A glutamine on one strand of the target sits at the centre of this site, where loops from both chains of an antibody Fv meet and form hydrogen bonds with it. The target is a DUF3060 domain-containing protein from Mycobacteriaceae. Every structure and outcome here is computed, and none comes from a binding measurement.

Target sequence: MPPGSTFSVSGTHKQVAVYCDECSVNVSGVSNTVEILGNCDTLTVSGVENAVTVDTAVKIGVSGFDNRVTYHSGEPDVSKSGNNNTVQQG

Starting design: VH: QVQLVQSGAEVKKPGASVKVSCKAFGYTFTSHVIHWVRQAPGQGLEWVGWIYPRNGETNYAQKFQGRVTMTRDTSISTAYMELSRLRSDDTAVYYCARLDSLLGGKDIWGQGTMVTVSS VL: DIQMTQSPSSVSASVGDRVTIACRASESIGLSLNWYQQRPGKAPQLLIYAALRLQSGVPSRFSGSGSGTDFTLTINSLQPEDFATYYCQQSFGGGYTFGGGTKLEIK

Here is the predicted structure of the unmutated complex.
């Protein structure tokens, strides 16, 4: 995904992988598994029980319920709301 | 040990129904989608659909809409696939599988169930 | 449903050869593509996930490449145990569709 572009995942039980070069990624829906390779600008996760992994991100926003976000490195600006959401380095 | 164990081979006549079971061992049954994939003799893999055991939600390939029903019994960690109005071209090995490949997950396949539809 | 088209449908090659198998998706799926190996009489086994990544225990002579709609599985230095049928499979859509398969026969 080129710089400035947006990639979106919605629906249910998808297994999605994408390469991101300063792109934005939106994950919504239910129980989606998303792996983002490369450096994301803005990662937004909402919905229920989504699992998202990213190499690095500038901003990470998580809302909704039971979402899990893992970033591998960097110091993202993290916003968390909703219930039982996690954002962790792993 | 994580595994999926399927019911035994079935022989059916055209027009009948078949119900194949898939019992899960060694993991939390309600946390993973179960896929059904079939393979006719000498042919390729064909995705039939999936069921999410936690809530029973299903998604079926368009080809099977109206003929397939997937269910589960969470008390015995078992998923089921029922195919109705059988025809000879439904003869195949039917696999159940856990296909959570992202995040390093391992695919888990049942041993397969041969369903033969013949006159 | 997203359609997956594989080519060739079969290939005959010698031990030590380099083999390339192609897969095309009917719409962009990012990197959401898996490759499976199926030996005769056995269930399929995952080889490559996320288009590029080797599953644990898979020999390094296997590699995957591509993104979007066009993907390639490459086997370097073909071995006798690589006699099998190979399938691509997408996980981007609501359903998980497979390619038609490529049968690899050892000369």
């Amino acid at each position: 995904m080129p710089p400035g572009s947006t990639f979106s995942v919605s629906g249910t039980h998808k297994q999605v992988a994408v390469y991101c070069d300063e792109c934005s990624v939106n994950v919504s829906g239910v129980s989606n598994t998303v792996e983002i390779l490369g450096n994301c600008d803005t990662l937004t996760v909402s919905g229920v029980e989504n699992a998202v992994t990213v190499d690095t991100a500038v901003k990470i926003g998580v809302s909704g319920f039971d979402n899990r976000v893992t970033y591998h490195s960097g110091e993202p600006d993290v916003s968390k709301s909703g219930n039982n959401n996690t954002v962790q380095q792993g | 040990q994580v595994q999926l164990v399927q019911s035994g081979a079935e022989v059916k006549k055209p027009g009948a129904s078949v119900k194949v079971s898939c019992k899960a061992f060694g993991y939390t049954f309600t946390s993973h989608v179960i896929h059904w994939v079939r393979q006719a003799p000498g042919q390729g893999l064909e995705w039939v659909g999936w069921i999410y055991p936690r809530n029973g939600e299903t998604n079926y390939a368009q080809k099977f809409q109206g003929r397939v029903t997937m269910t589960r019994d969470t008390s015995i960690s078992t998923a089921y696939m029922e195919l109705s109005r059988l025809r000879s071209d439904d003869t195949a090995v039917y696999y159940c599988a856990r296909l959570d490949s992202l995040l390093g997950g391992k695919d888990i396949w049942g041993q397969g169930t041969m369903v033969t539809v013949s006159s | 449903d997203i359609q997956m088209t594989q080519s060739p449908s079969s290939v005959s090659a010698s031990v030590g050869d380099r083999v390339t198998i192609a897969c095309r998706a009917s719409e962009s799926i990012g990197l959401s593509l898996n490759w499976y190996q199926q030996r005769p009489g056995k269930a399929p086994q995952l080889l490559i996930y996320a288009a590029l990544r080797l599953q644990s225990g898979v020999p390094s002579r296997f590699s995957g490449s591509g993104s979007g709609t066009d993907f390639t599985l490459t086997i370097n230095s073909l071995q006798p145990e690589d006699f099998a049928t190979y399938y691509c499979q997408q996980s981007f859509g609501g359903g998980y569709t497979f390619g038609g398969g490529t049968k690899l026969e050892i000369k």

The prefixes H: and L: mark the binder's heavy and light chains, and residues without a prefix, such as that glutamine, Gln15, belong to the target. Numbering runs sequentially along each chain and follows no antibody scheme. Each design is made from the best one so far, called the reference, and compared with it.

## Design 1

Problem: L:Leu31 pairs backbones with Ala17 and packs against Ala17, Val18, Tyr19 and Leu37, while L:Ser91 hydrogen-bonds to the Gln15 backbone. What happens with valine in place of L:Leu31 and isoleucine in place of L:Ser91?

Solution: The design ranks far lower, with no reliable binding pose. Valine has less reach and isoleucine lacks a hydroxyl, so either edit could be responsible.

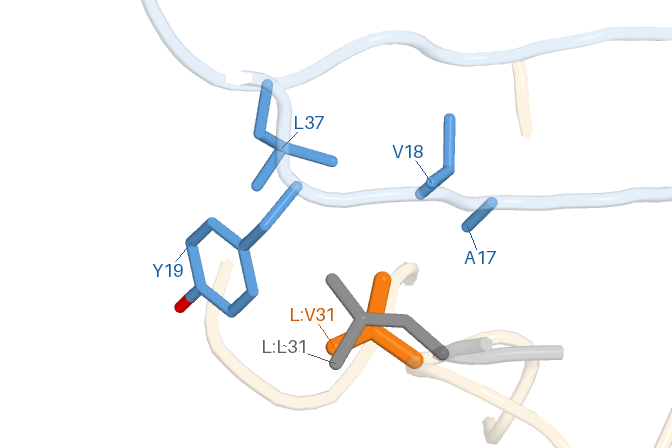
Valine in place of L:Leu31 near Ala17, Val18, Tyr19 and Leu37, with the old side chain gray, the new one orange and target residues blue. The close-ups each come from a single predicted structure, whose polar contacts are dashed; the text counts only contacts that most of the models share.

## Design 2

Problem: H:Arg54 forms a salt bridge with Glu49, and H:Leu102 lies against Gln15, Val16 and Thr33. How does the design fare with asparagine in place of H:Arg54 and serine in place of H:Leu102?

Solution: It is a poorer predicted binder. The serine adds a hydrogen bond to Gln15, which probably cannot repay the lost salt bridge and the lost packing against Val16 and Thr33.

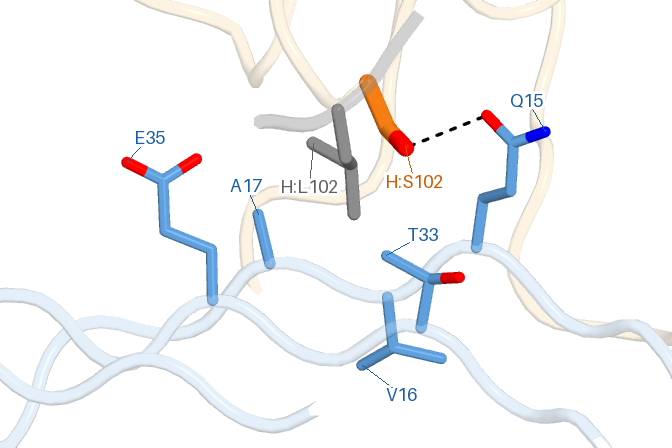
Serine in place of H:Leu102, beside Gln15, Val16 and Thr33.

## Design 3

Problem: H:Trp50 rests against His13, in a target loop, and H:Leu99 grazes Gln15. What follows from tyrosine in place of each?

Solution: The design ranks far lower and cannot be placed on the target with confidence. A smaller ring may support His13 less well, or added bulk at H:99 may disturb CDR-H3.

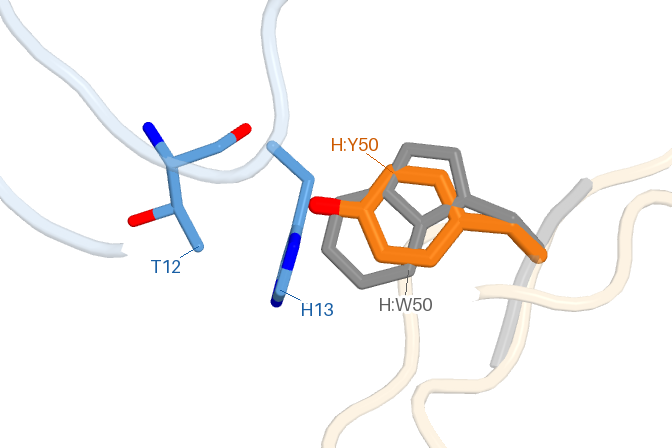
Tyrosine in place of H:Trp50, overlaid on the reference pose near Thr12 and His13.

## Design 4

Problem: H:Arg54 pairs with Glu49, and H:Leu103 in CDR-H3 touches Thr33 and Thr53. What comes of lysine in place of H:Arg54 and phenylalanine in place of H:Leu103?

Solution: This design ranks higher and becomes the reference. Lysine keeps the salt bridge, while the ring spreads over Thr33, Val34, Glu35, Ala51, Val52 and Thr53. Wider coverage of these strands may help, although neither edit is tested alone.

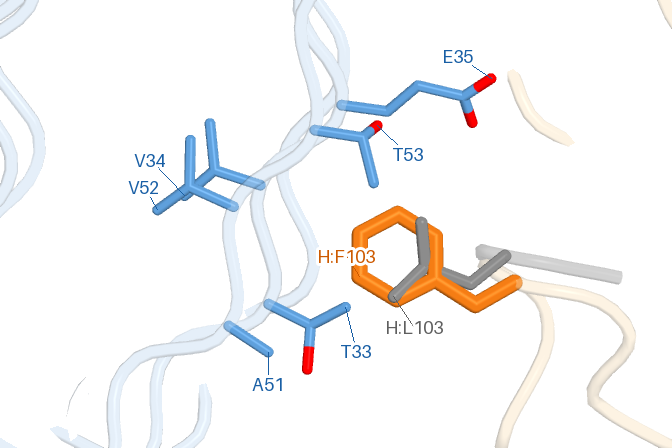
Phenylalanine in place of H:Leu103, with Thr33 to Glu35 and Ala51 to Thr53.

## Design 5

Problem: In CDR-H2, H:Trp50 packs against His13, and H:Glu57 brushes Thr12 and His13. Where does a design rank with glutamine in place of H:Trp50 and threonine in place of H:Glu57?

Solution: It ranks far lower. Glutamine hardly reaches His13, threonine makes no lasting contact, and L:Tyr96 loses its hydrogen bond to the His13 backbone. The histidine plausibly needs a broad aromatic neighbour.

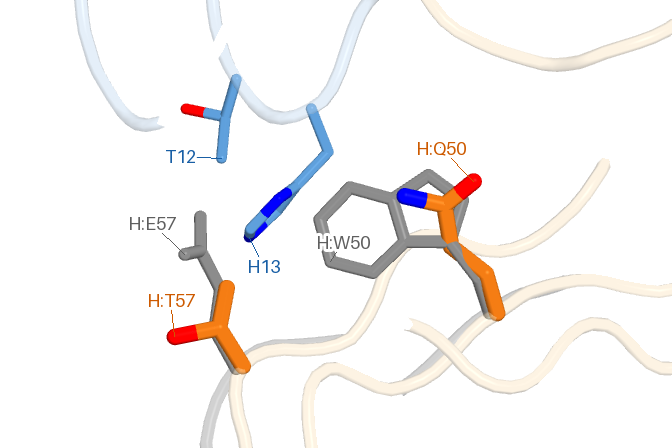
Glutamine in place of H:Trp50 and threonine in place of H:Glu57, near Thr12 and His13.

## Design 6

Problem: L:Gly30 only skims Ala17, while L:Ser91 bonds to the Gln15 backbone. What is the effect of tyrosine in place of L:Gly30 and threonine in place of L:Ser91?

Solution: The result is a better predicted binder, and both edits carry forward. Tyrosine reaches Met1, Phe7 and Val18, and threonine preserves the bonds to Gln15. The pair probably works by covering a nonpolar patch while retaining a small hydroxyl side chain at the centre.

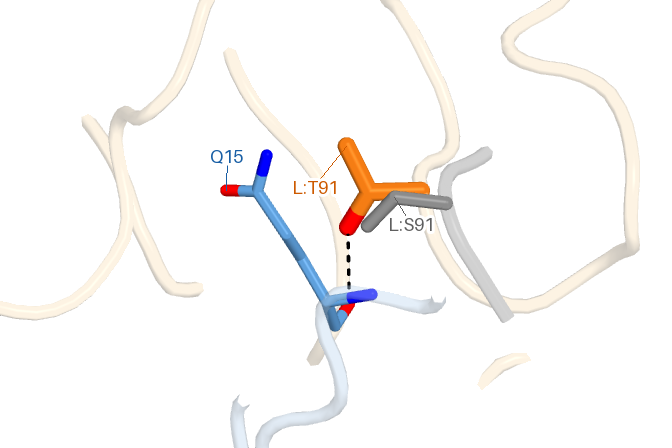
Threonine in place of L:Ser91, beside Gln15.

## Design 7

Problem: H:Glu57 lightly touches Thr12 and His13, and L:Leu31 lies along Ala17, Val18 and Tyr19. What happens with leucine in place of H:Glu57 and tryptophan in place of L:Leu31?

Solution: The design ranks lower. Leucine only grazes Thr12. Tryptophan keeps the contacts from Ala17 to Tyr19, but L:Tyr30 leaves Val18 and L:Arg53 stops packing against Glu35, suggesting that the large ring displaces its neighbours.

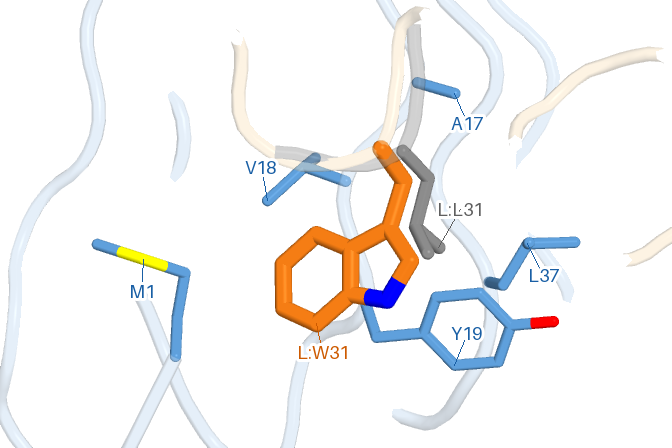
Tryptophan in place of L:Leu31, among Met1, Ala17, Val18, Tyr19 and Leu37.

## Design 8

Problem: L:Ser32 and L:Tyr96 hydrogen-bond to the backbones of Ala17 and His13, respectively. How does the design fare with leucine in place of L:Ser32 and aspartate in place of L:Tyr96?

Solution: It is a far poorer predicted binder, and no dependable pose emerges. Leucine's side chain cannot hydrogen-bond and aspartate is much shorter than tyrosine, so both links are probably lost.

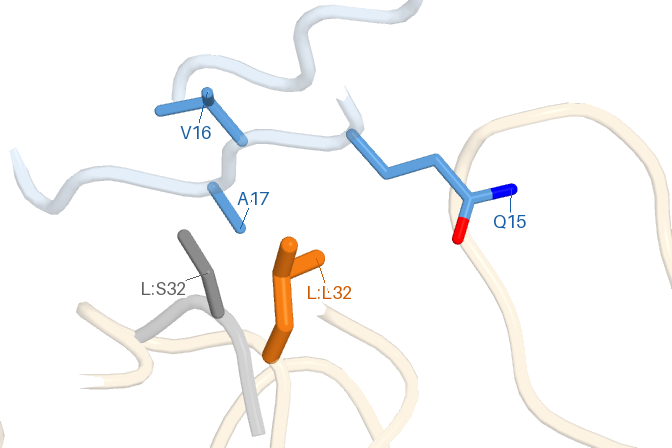
Leucine in place of L:Ser32, near Gln15, Val16 and Ala17.

## Design 9

Problem: L:Tyr30 covers Met1, Phe7 and Val18, while L:Tyr96 bonds to His13 and leans on Gln15. What follows from phenylalanine in place of L:Tyr30 and asparagine in place of L:Tyr96?

Solution: This pair ranks lower. Phenylalanine covers the same patch, but asparagine has no stable hold on the target, making that edit the likelier cause. H:Tyr52 also loses its hydrogen bond to Glu49.

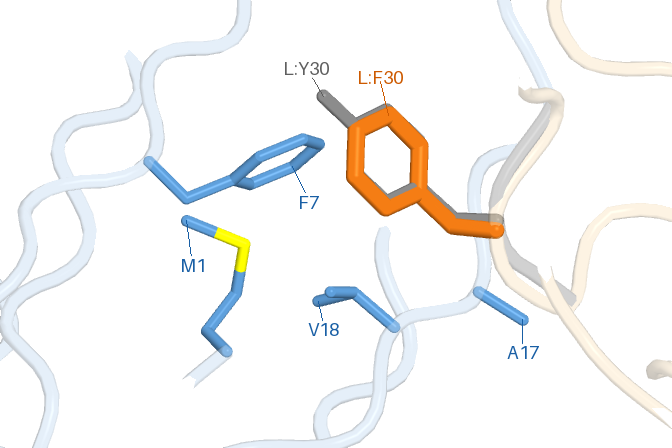
Phenylalanine in place of L:Tyr30, with Met1, Phe7, Ala17 and Val18.

## Design 10

Problem: L:Tyr30 sits on the nonpolar patch, and L:Thr91 pairs backbones with Gln15. What if phenylalanine in place of L:Tyr30 comes with histidine in place of L:Thr91?

Solution: The design ranks far lower. The patch stays covered and histidine still contacts Gln15, but the backbone pairing disappears, as do the backbone bonds from H:Leu99 and H:Ser101 to Gln15. Histidine is probably too bulky for this junction of the chains.

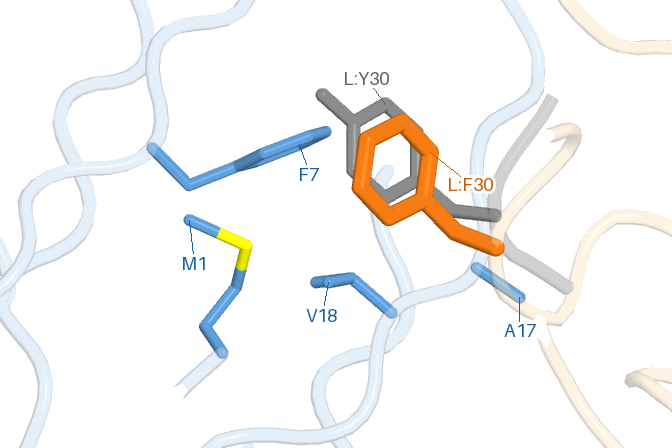
Phenylalanine in place of L:Tyr30, near Met1, Phe7 and Val18.

## Design 11

Problem: H:Val33 in CDR-H1 packs against His13, whereas L:Gly95 has no regular target contact. What comes of aspartate in place of H:Val33 and serine in place of L:Gly95?

Solution: A better predicted binder results and becomes the reference. Aspartate keeps the packing and adds a hydrogen bond to His13. A carboxylate suits histidine's polar ring, which may explain the gain, though the serine, still off the target, could act indirectly.

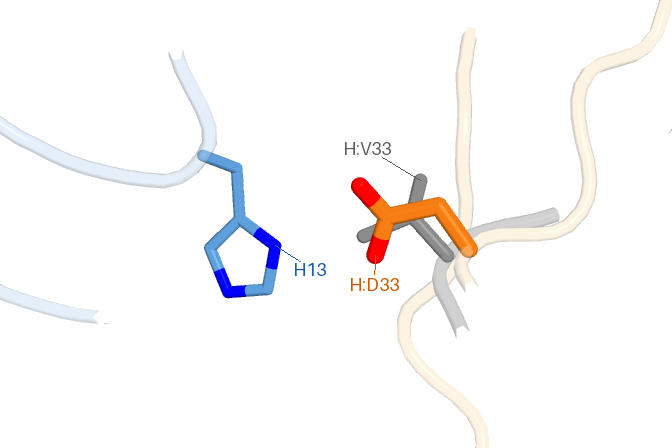
Aspartate in place of H:Val33, beside His13.

## Design 12

Problem: H:Asp100 has only a glancing contact with Gln15, as L:Gly94 does with Thr12 and Lys14. Where does a design rank with threonine in place of H:Asp100 and tryptophan in place of L:Gly94?

Solution: It ranks lower. Neither new residue settles on the target, H:Ser101 loses its backbone bond to Gln15, and H:Phe103 leaves Val34 and Glu35. The old residues may help shape their loops.

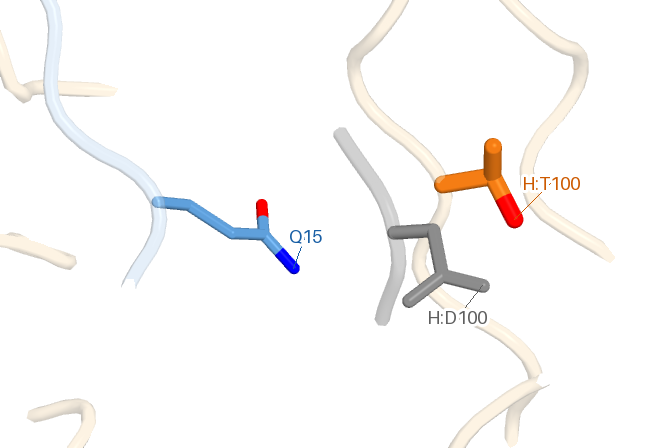
Threonine in place of H:Asp100, near Gln15.

## Design 13

Problem: L:Ser32 bonds to the Ala17 backbone, and L:Ala50 just reaches Ala17 and Glu35. What is the effect of lysine in place of L:Ser32 and tyrosine in place of L:Ala50?

Solution: The design is a far poorer predicted binder, with an uncertain pose. There may be room only for small side chains this close to Ala17.

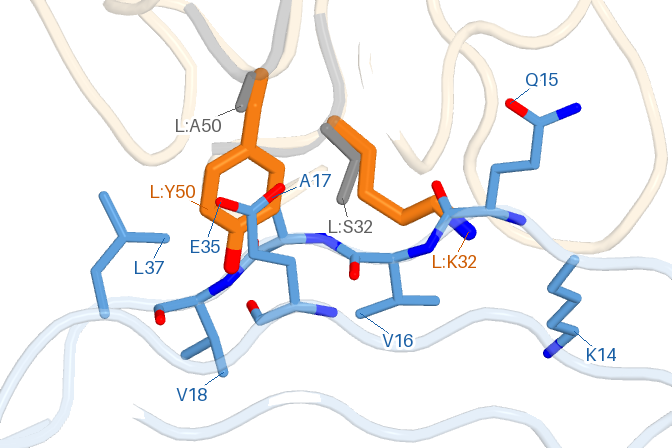
Lysine in place of L:Ser32 and tyrosine in place of L:Ala50, overlaid on the reference pose near Ala17, Glu35 and Leu37.

## Design 14

Problem: H:Tyr52 packs against His13 and bonds to Glu49, while the H:Leu99 backbone bonds to Gln15. What happens with arginine in place of H:Tyr52 and phenylalanine in place of H:Leu99?

Solution: This design ranks far lower. Arginine bonds to His13 and Ser31 instead of Glu49, phenylalanine makes no lasting contact, and H:Ser101 loses its backbone bond to Gln15. As in design 3, a ring at H:99 may distort CDR-H3.

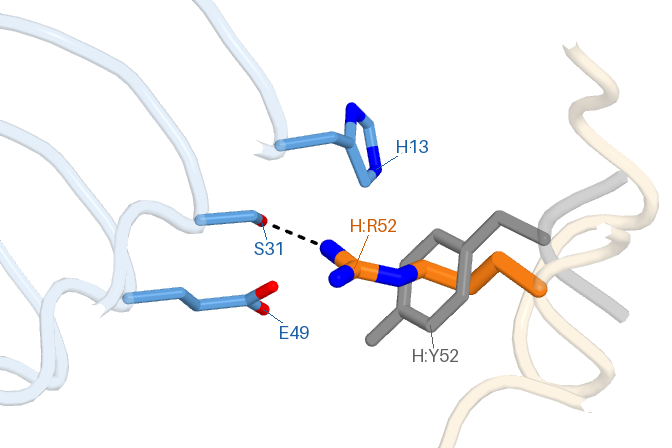
Arginine in place of H:Tyr52, with His13, Ser31 and Glu49.

## Design 15

Problem: H:Ser101 bonds to Gln15 through both backbone and side chain, and L:Gly93 brushes Lys14. What follows from threonine in place of H:Ser101 and aspartate in place of L:Gly93?

Solution: The design ranks higher, and both edits are kept. Contacts at the edited positions are unchanged and do not explain the gain. Nearby, H:Leu102 packs against Glu35 and the H:Phe103 backbone bonds to it, so CDR-H3 may sit more favorably.

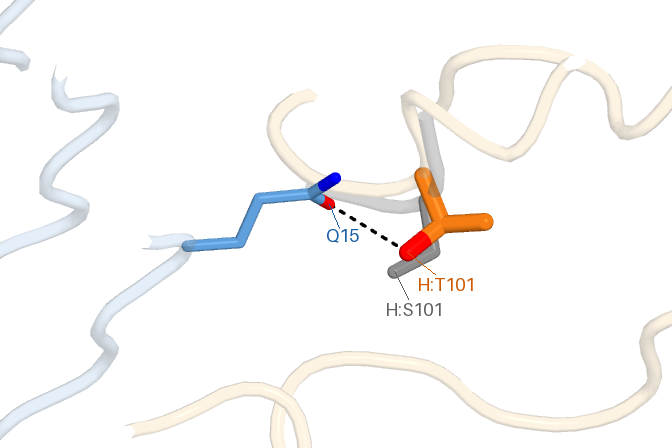
Threonine in place of H:Ser101, beside Gln15.

## Design 16

Problem: H:Phe103 spans Thr33 to Glu35 and Ala51 to Thr53, and L:Tyr30 covers Met1, Phe7 and Val18. What comes of glutamate in place of H:Phe103 and valine in place of L:Tyr30?

Solution: The design ranks about level, and the reference stays. Glutamate keeps the backbone bond to Glu35, and both touches and hydrogen-bonds to Thr53, perhaps offsetting lost packing. Valine still meets Phe7 and Val18, so neither ring appears essential.

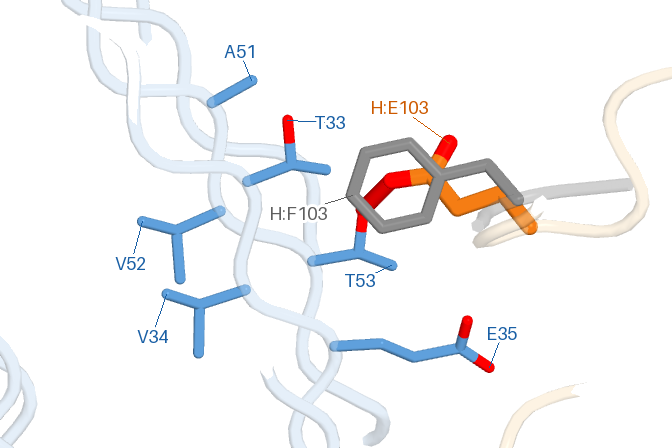
Glutamate in place of H:Phe103, with Thr33, Glu35 and Thr53.

## Design 17

Problem: H:Phe103 lies across the Thr33 and Thr53 strands, while L:Arg53 forms a salt bridge with Glu35 and touches Leu37. How does the design fare with tyrosine in place of H:Phe103 and lysine in place of L:Arg53?

Solution: Its rank is essentially unchanged, and neither edit is kept. Tyrosine packs against Thr53 and His72 and retains the backbone bond to Glu35. Lysine preserves the salt bridge and Leu37 contact, so similar chemistry seems to suffice.

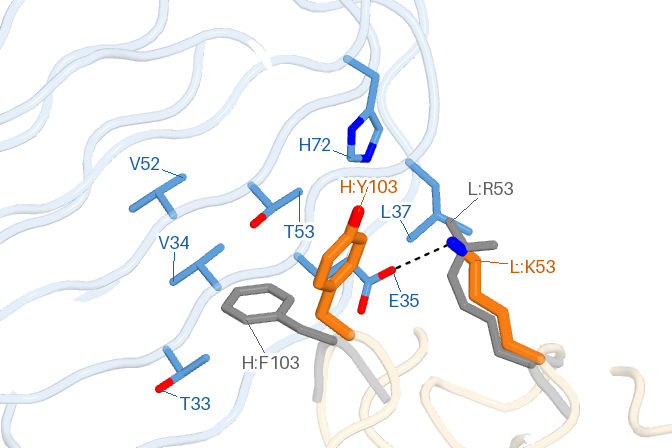
Tyrosine in place of H:Phe103 and lysine in place of L:Arg53, near Glu35, Leu37, Thr53 and His72.

## The resulting binder

Design 15 is the best overall, a far better predicted binder than the start, with a confidently modelled interface. It carries the edits of designs 4, 6, 11 and 15.

Final sequence: VH: QVQLVQSGAEVKKPGASVKVSCKAFGYTFTSHDIHWVRQAPGQGLEWVGWIYPKNGETNYAQKFQGRVTMTRDTSISTAYMELSRLRSDDTAVYYCARLDTLFGGKDIWGQGTMVTVSS VL: DIQMTQSPSSVSASVGDRVTIACRASESIYLSLNWYQQRPGKAPQLLIYAALRLQSGVPSRFSGSGSGTDFTLTINSLQPEDFATYYCQQTFDGSYTFGGGTKLEIK

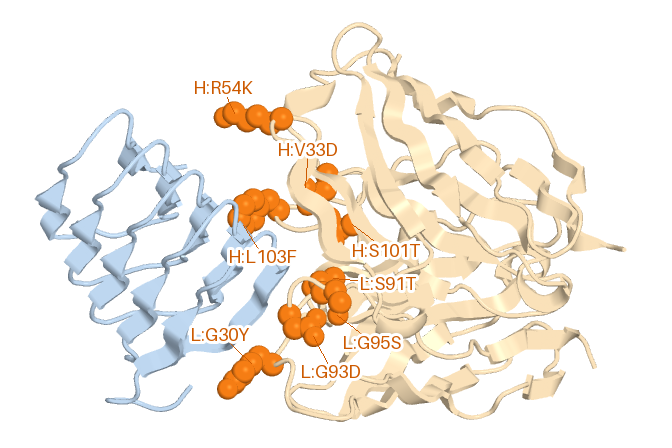
The whole final complex, with the target pale blue, the binder pale orange and side chains that differ from the start as orange spheres.

Because the edits come in pairs, preferences at single positions are inferences. Above all, the predictions favor preserving the hydrogen bonds along His13 to Ala17. Gln15 is held by the backbones of H:Leu99, H:Thr101 and L:Thr91, with small hydroxyl side chains suiting the latter two positions. L:Tyr96 anchors the His13 backbone, and L:Leu31 and L:Ser32 anchor that of Ala17.

Around His13, the predictions favor aromatic H:Trp50 and H:Tyr52 with a polar partner such as H:Asp33. They also favor positive charges at H:54 and L:53, facing Glu49 and Glu35, and nonpolar packing from leucines at H:102 and L:31. The edges are more tolerant: tyrosine or valine at L:30 reaches Phe7 and Val18, and phenylalanine, tyrosine or glutamate serves at H:103.

The edits to avoid, by these predictions, are those that add bulk at L:32, L:91 or H:99, or that shrink H:Trp50 or L:Tyr96.